User: The target is the ubiquitin-like modifier HUB1 from Dothideomycetes.

Target sequence: MIIVTVNDRLGTKAQIPCLASDSVKAFKAMVAAHIGRAPHEIMLKRQGERPFKDVLSLEDYGVSHGVQLDLELDTGD

Starting binder sequence: SREAEFRAFLNLALDFYGRQFAAEGNTDFDALAEYFKHYFSPYLAAKLPDYSPEQIDRLIDEVVEAQR

Predicted complex (target, then binder):
């Protein structure tokens, strides 16, 4: 089990227990529920990087214990 | 088994959130259980696509009751 921090645009940090082998899709399902959104409405990324792809795993992106990710809303606007 | 691995993970995750609640002075286990279930239902649905929502709820409820 690893703990990943997700920073939202409102300045709130959430600490999320997960598995490094989790797909971005599965991780996003949990994060989306936390903020009352559908998974396709959110994007996860590191600062200055492109959003993570759903089909890849957290470990494919080198995400480990204590990593911080940015949460952005994909509003289409 | 795959289910046993997820039960082990869920126990660790529930313990983690329980410690976060306690650090904030919150000892309401029912509130913790509802918080935990809210987060992990969609996660398990994504990890276990062949499980029904009822089977997922039962798995979470069993983990929660084991720590009560």
């Amino acid at each position: 089990m690893i703990i990943v921090t997700v920073n939202d645009r409102l300045g709130t940090k959430a600490q999320i227990p997960c598995l490094a082998s989790d797909s971005v899709k599965a991780f996003k399902a949990m994060v989306a529920a936390h903020i009352g959104r559908a998974p396709h409405e959110i994007m996860l990324k590191r600062q200055g990087e492109r959003p993570f792809k759903d089909v890849l795993s957290l470990e494919d992106y080198g995400v480990s214990h204590g990593v911080q990710l940015d949460l952005e809303l994909d509003t289409g606007d | 088994s795959r289910e046993a691995e997820f039960r082990a993970f869920l126990n660790l995750a529930l313990d983690f959130y329980g410690r976060q609640f306690a650090a904030e002075g919150n000892t309401d286990f029912d509130a913790l259980a509802e918080y935990f279930k809210h987060y992990f239902s969609p996660y398990l649905a994504a990890k276990l696509p062949d499980y029904s929502p009822e089977q997922i709820d039962r798995l979470i409820d069993e983990v929660v009751e084991a720590q009560r």

Model: All structures and effects here are computed predictions, with no binding measurements behind them.

User: What would you expect A13→Y + K47→Y to do to binding? Binder A13 rests on target P17, while binder K47 touches target A26 and forms a salt bridge with target D22.

Model: Probably weaken it greatly, as no reliable complex is predicted. Tyrosine may crowd the proline, and it cannot replace lysine's charge, but neither mutation can be blamed individually.

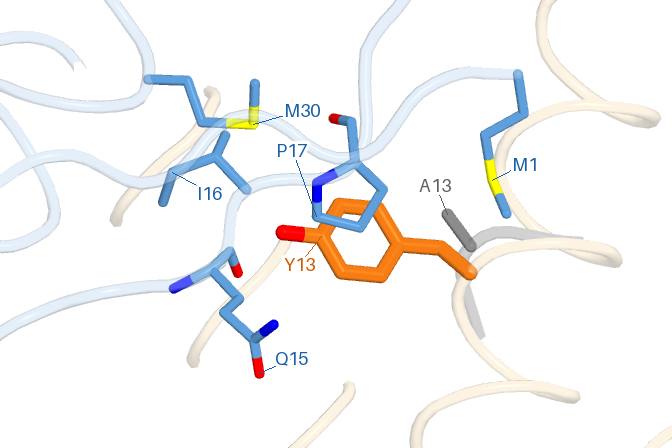
A13→Y overlaid on the earlier pose near target M1, P17 and M30, with the old side chain gray, the new one orange and target residues blue. In every panel, a dashed line is a polar contact in that particular model; some don't hold up in repeat predictions, and the text doesn't count them.

User: Binder F40 lies against target M30. Would binding be better or worse after F40→E?

Model: Much worse, according to the prediction, which finds no convincing placement for the binder. Burying a carboxylate against a nonpolar methionine is probably costly.

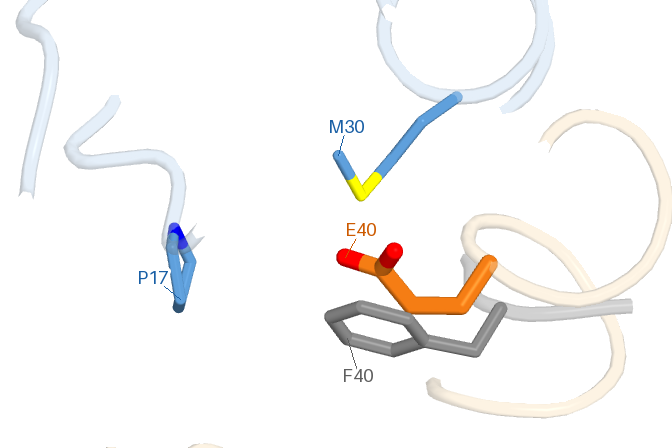
F40→E overlaid on the earlier pose, beside target P17 and M30.

User: Binder F9 contacts target M1, P17, C18 and L19. Is it true that F9→W would leave binding unaffected?

Model: No, predicted binding drops sharply, and the docking becomes uncertain. Tryptophan is also aromatic, but its larger double ring may not fit among those residues.

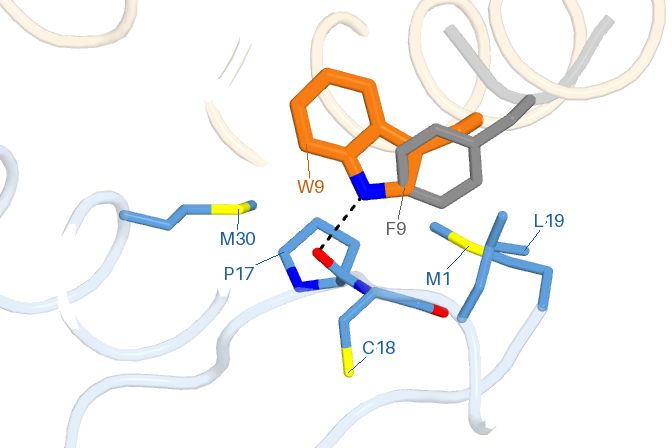
F9→W with target M1, P17, C18 and L19.

User: Binder Y43 sits against target D22, A26 and M30, hydrogen bonding to D22. Does binding survive Y43→L intact?

Model: No, it is predicted to weaken severely, leaving no dependable arrangement. Leucine has neither the hydroxyl for the aspartate nor the broad ring, and either loss could matter.

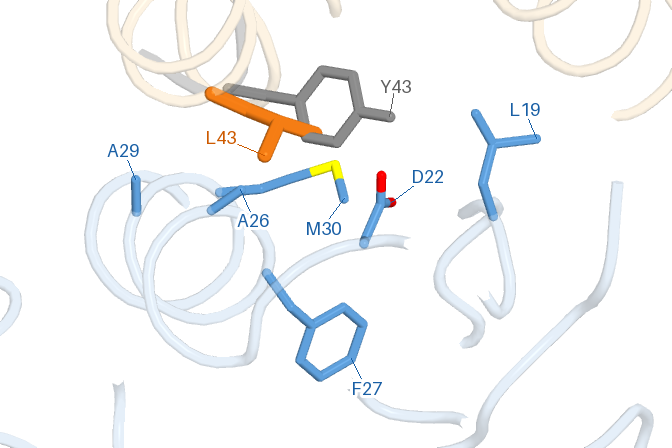
Y43→L superimposed on the earlier pose, near target D22, A26 and M30.

User: Binder A46 touches target A26. Does A46→K make this a weaker binder?

Model: Yes, far weaker in the prediction, with no trustworthy bound position. A long, positive side chain may be unwelcome near target K25, which carries the same charge.

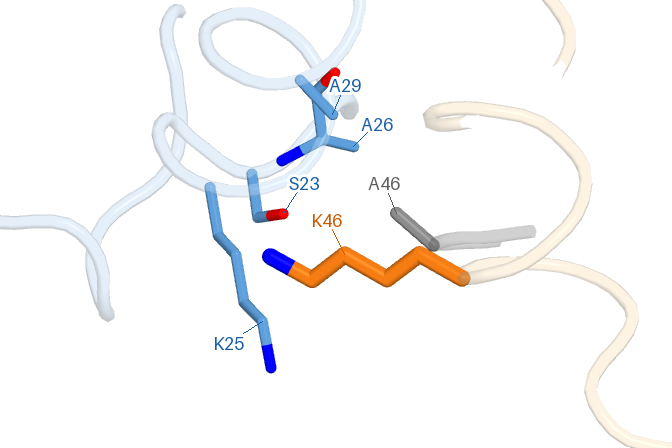
A46→K overlaid on the earlier pose, near target K25 and A26.

User: Binder Q20 only grazes target Q15. Any binding penalty from Q20→H?

Model: Yes, a large predicted penalty, and the complex becomes uncertain. So faint a contact does not explain a loss this big.

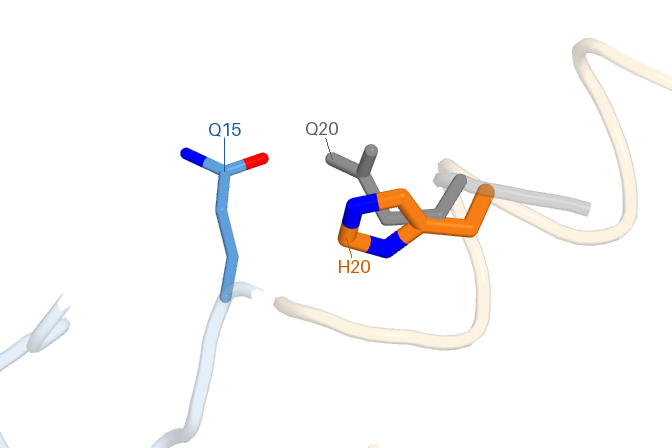
Q20→H superimposed on the earlier pose, beside target Q15.

User: Binder Y17 leans on target P17, and binder A46 on target A26. What would you expect from Y17→R + A46→K?

Model: Probably much weaker binding, since no credible docking is predicted. A46→K does comparable damage alone, so this says little about arginine. The starting design remains the running best.

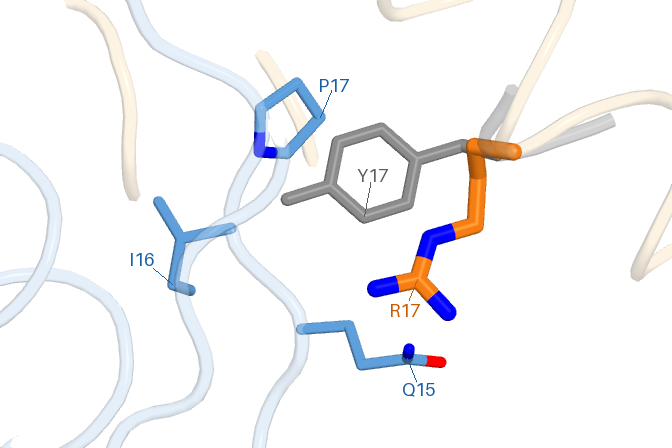
Y17→R overlaid on the earlier pose, near target Q15, I16 and P17.

User: Binder Y39 contacts target M30 and H34, with a hydrogen bond to the histidine. Would binding be better or worse after Y39→L?

Model: Far better, by prediction, and this variant becomes the running best. L39 settles against target A33 and H34, while binder Y17 now touches H34 and hydrogen bonds to it. The smaller leucine plausibly lets the histidine meet a different tyrosine, so the hydrogen bond changes partners.

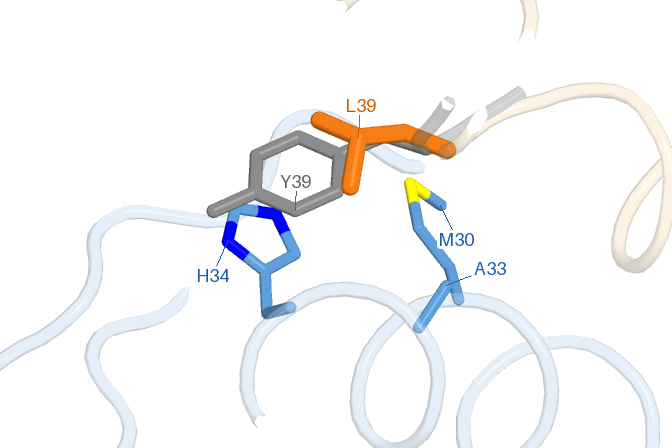
Y39→L with target M30, A33 and H34.

User: With L39 carried forward, binder Y43 still hydrogen bonds to target D22 and covers target A26 and M30. Would Y43→L now leave binding unaffected?

Model: No, predicted binding again falls steeply, without a reliable placement. The same result in both backgrounds suggests that this tyrosine is an anchor.

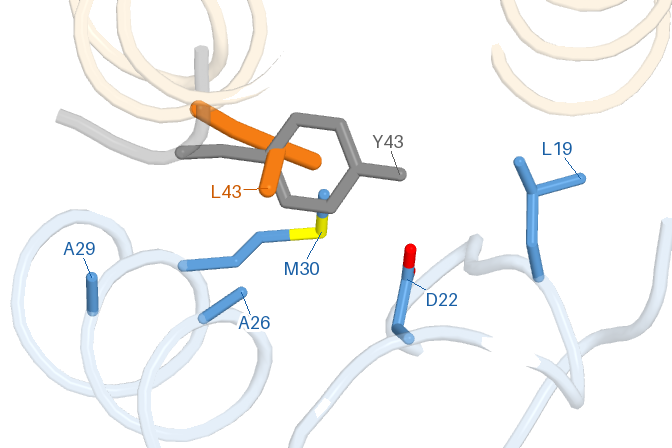
Y43→L with target L19, D22, A26 and M30.

User: Binder Y35 just brushes target H34. Does binding survive Y35→T intact?

Model: No, modelled binding weakens. T35 makes no lasting contact with the target, binder Y17 loses its packing against target H34, and binder H38 loses its packing against target A33. The large ring may help position these neighbors.

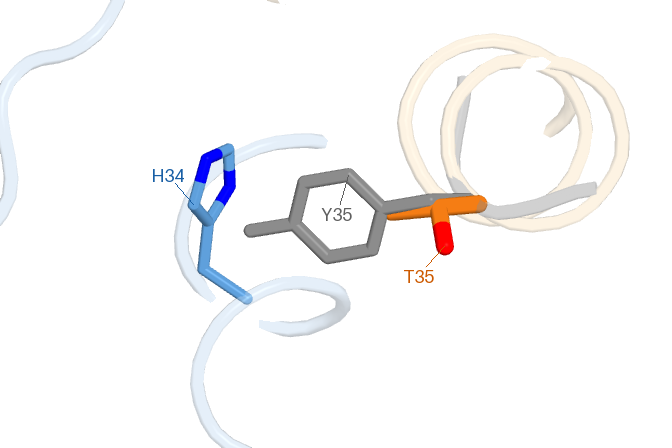
Y35→T beside target H34.

User: Binder A13 rests on target P17. Does A13→I make this a weaker binder?

Model: Yes, it is predicted to be much weaker. I13 still touches target P17, but binder F9 no longer does. The branched side chain probably takes space the phenylalanine needs.

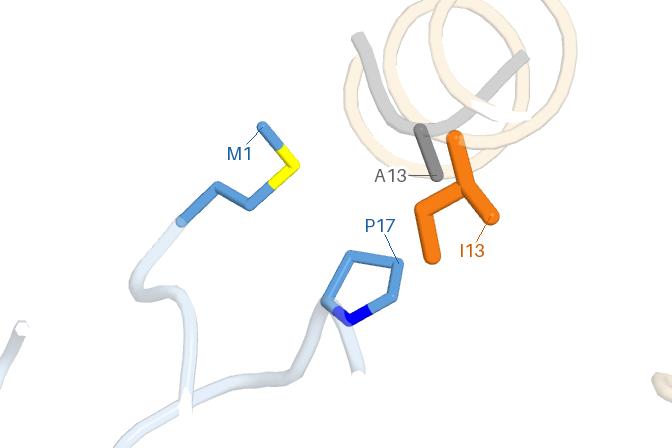
A13→I with target M1 and P17.

User: Binder Y17 contacts target P17 and hydrogen bonds to target H34, and binder Q20 now hydrogen bonds to target Q15. Any penalty from Y17→N + Q20→H?

Model: Yes, a heavy computed penalty, with no well-defined complex. Asparagine may be too short to span the proline and histidine, but Q20→H alone harms the starting design and could account for the loss.

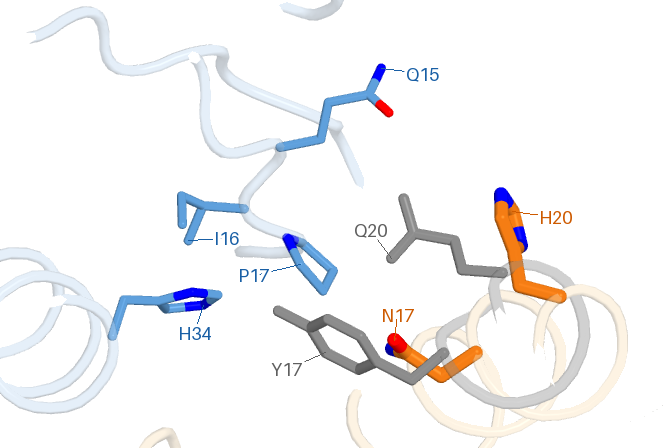
Y17→N + Q20→H overlaid on the earlier pose, near target Q15, P17 and H34.

User: Binder H38 touches target A33 and hydrogen bonds to its backbone. What would you expect H38→F to do?

Model: Probably weaken binding considerably, as the prediction cannot place the binder with confidence. Phenylalanine offers a ring without the polar nitrogens, which suggests that the bond to the backbone matters.

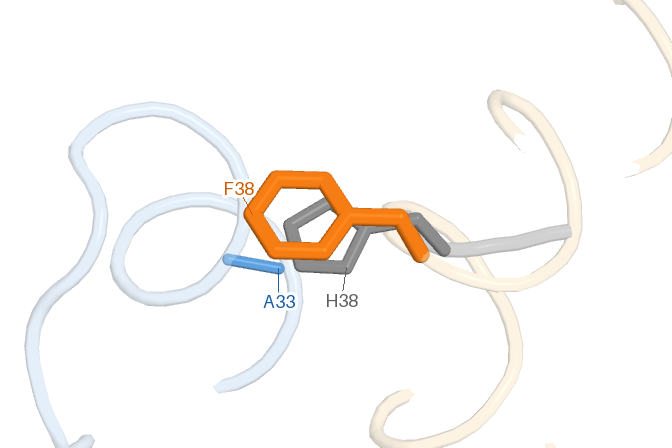
H38→F beside target A33.

User: Would binding be better or worse after F9→K, which replaces the binder's ring lying among target M1, P17, C18 and L19?

Model: Far worse, apparently, with no convincing complex predicted. Lysine puts a charge on a largely nonpolar patch. Together with the tryptophan result, this implies that both shape and hydrophobicity count here.

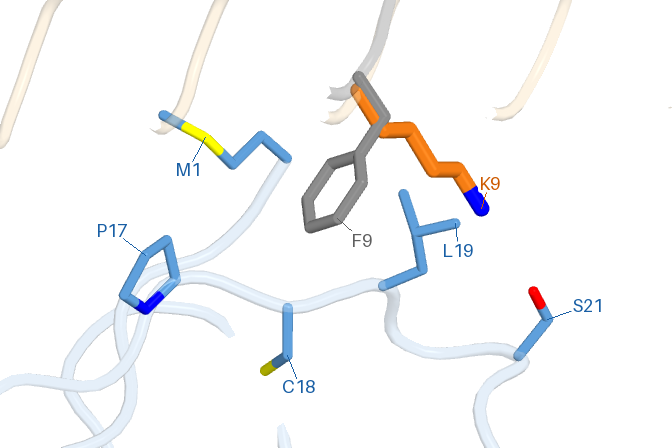
F9→K superimposed on the earlier pose, near target M1, P17, C18 and L19.

User: Binder F40 still lies against target M30. Is it true that F40→V would leave binding unaffected?

Model: No, predicted binding rises, and V40 joins L39 in the running best. Valine only skims target M30, and binder H38 loses its packing against target A33, so the contacts do not explain the gain. Given the glutamate result, this position may prefer a smaller side chain that stays nonpolar.

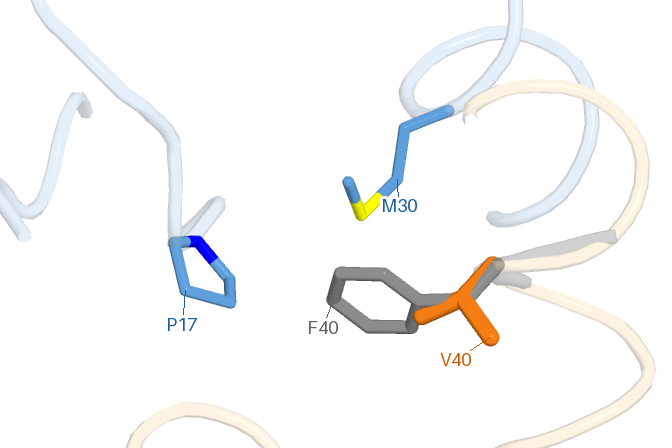
F40→V with target P17 and M30.

User: Binder F6 has no consistent contact with the target, and binder A46 touches target A26. Does binding survive F6→L + A46→V intact?

Model: Yes, and it is predicted to improve, so both enter the running best. L6 lightly brushes target L19, and V46 meets target K25 as well as A26. Packing is lost between binder P42 and target A29, and between binder K47 and target D22, although that salt bridge remains. Valine may add nonpolar contact without lysine's length or charge, but either mutation could be responsible.

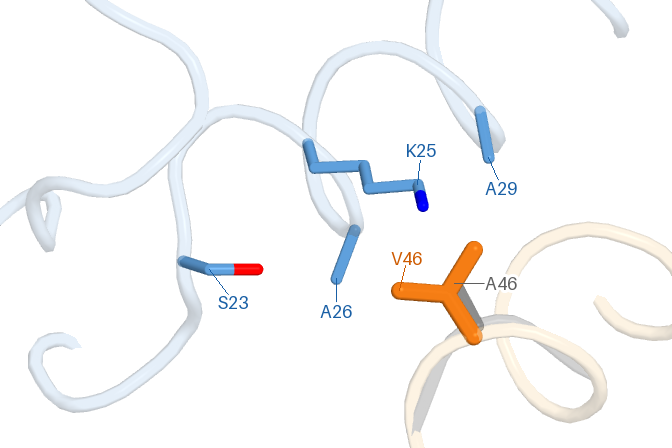
A46→V with target S23, K25, A26 and A29.

User: Binder F16 lies on target I3 and P17. Does F16→Y make this a weaker binder?

Model: Not weaker, just about equivalent in the prediction, so the running best keeps F16. Y16 holds the same contacts and adds a hydrogen bond to target Q15. That bond may only repay the cost of taking the polar groups away from water.

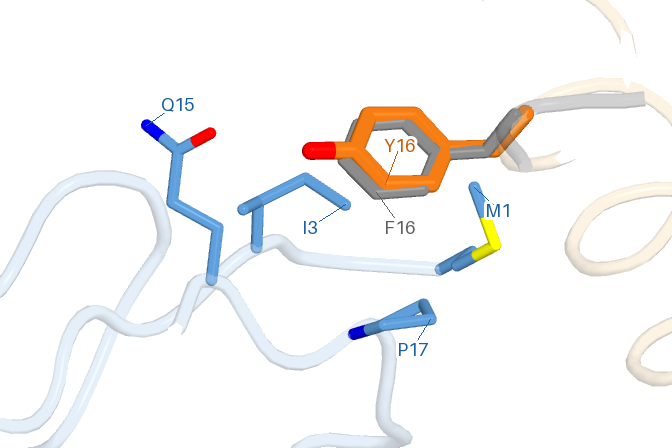
F16→Y with target I3, Q15 and P17.

User: Which design is best overall?

Model: The variant carrying F6→L + Y39→L + F40→V + A46→V, which has a confidently modelled interface and is predicted to bind far better than the start.

Its sequence: SREAELRAFLNLALDFYGRQFAAEGNTDFDALAEYFKHLVSPYLAVKLPDYSPEQIDRLIDEVVEAQR

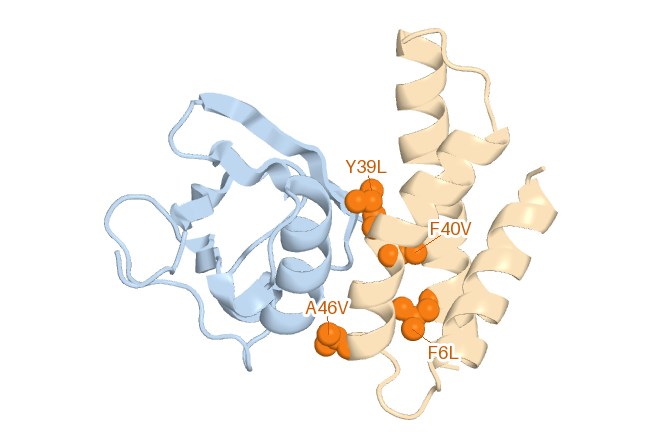
The whole final complex, with the target pale blue, the binder pale orange and side chains that differ from the start as orange spheres.

User: What does this target want from a binder?

Model: On the binder's first helix, the predictions favor a closely fitted nonpolar surface around target P17: phenylalanine at position 9, a small alanine at 13, and phenylalanine or tyrosine at 16. Binder L12 covers target M1, and binder Y17 links target P17 and H34, though no variant isolates either residue's role.

On the second helix, they favor keeping binder H38 for the backbone of target A33 and binder Y43 for target D22, which also pairs with binder K47. Compact nonpolar side chains suit the nearby positions: leucine at 39 against target A33 and H34, valine at 40 against target M30, and possibly valine at 46 against target K25 and A26.

They disfavor lysine at binder positions 9 and 46, glutamate at 40, extra bulk at 9 and 13, and side chains unable to hydrogen bond at 38 and 43. They also argue for keeping binder Q20 and Y35, where substitutions are costly despite little direct contact with the target.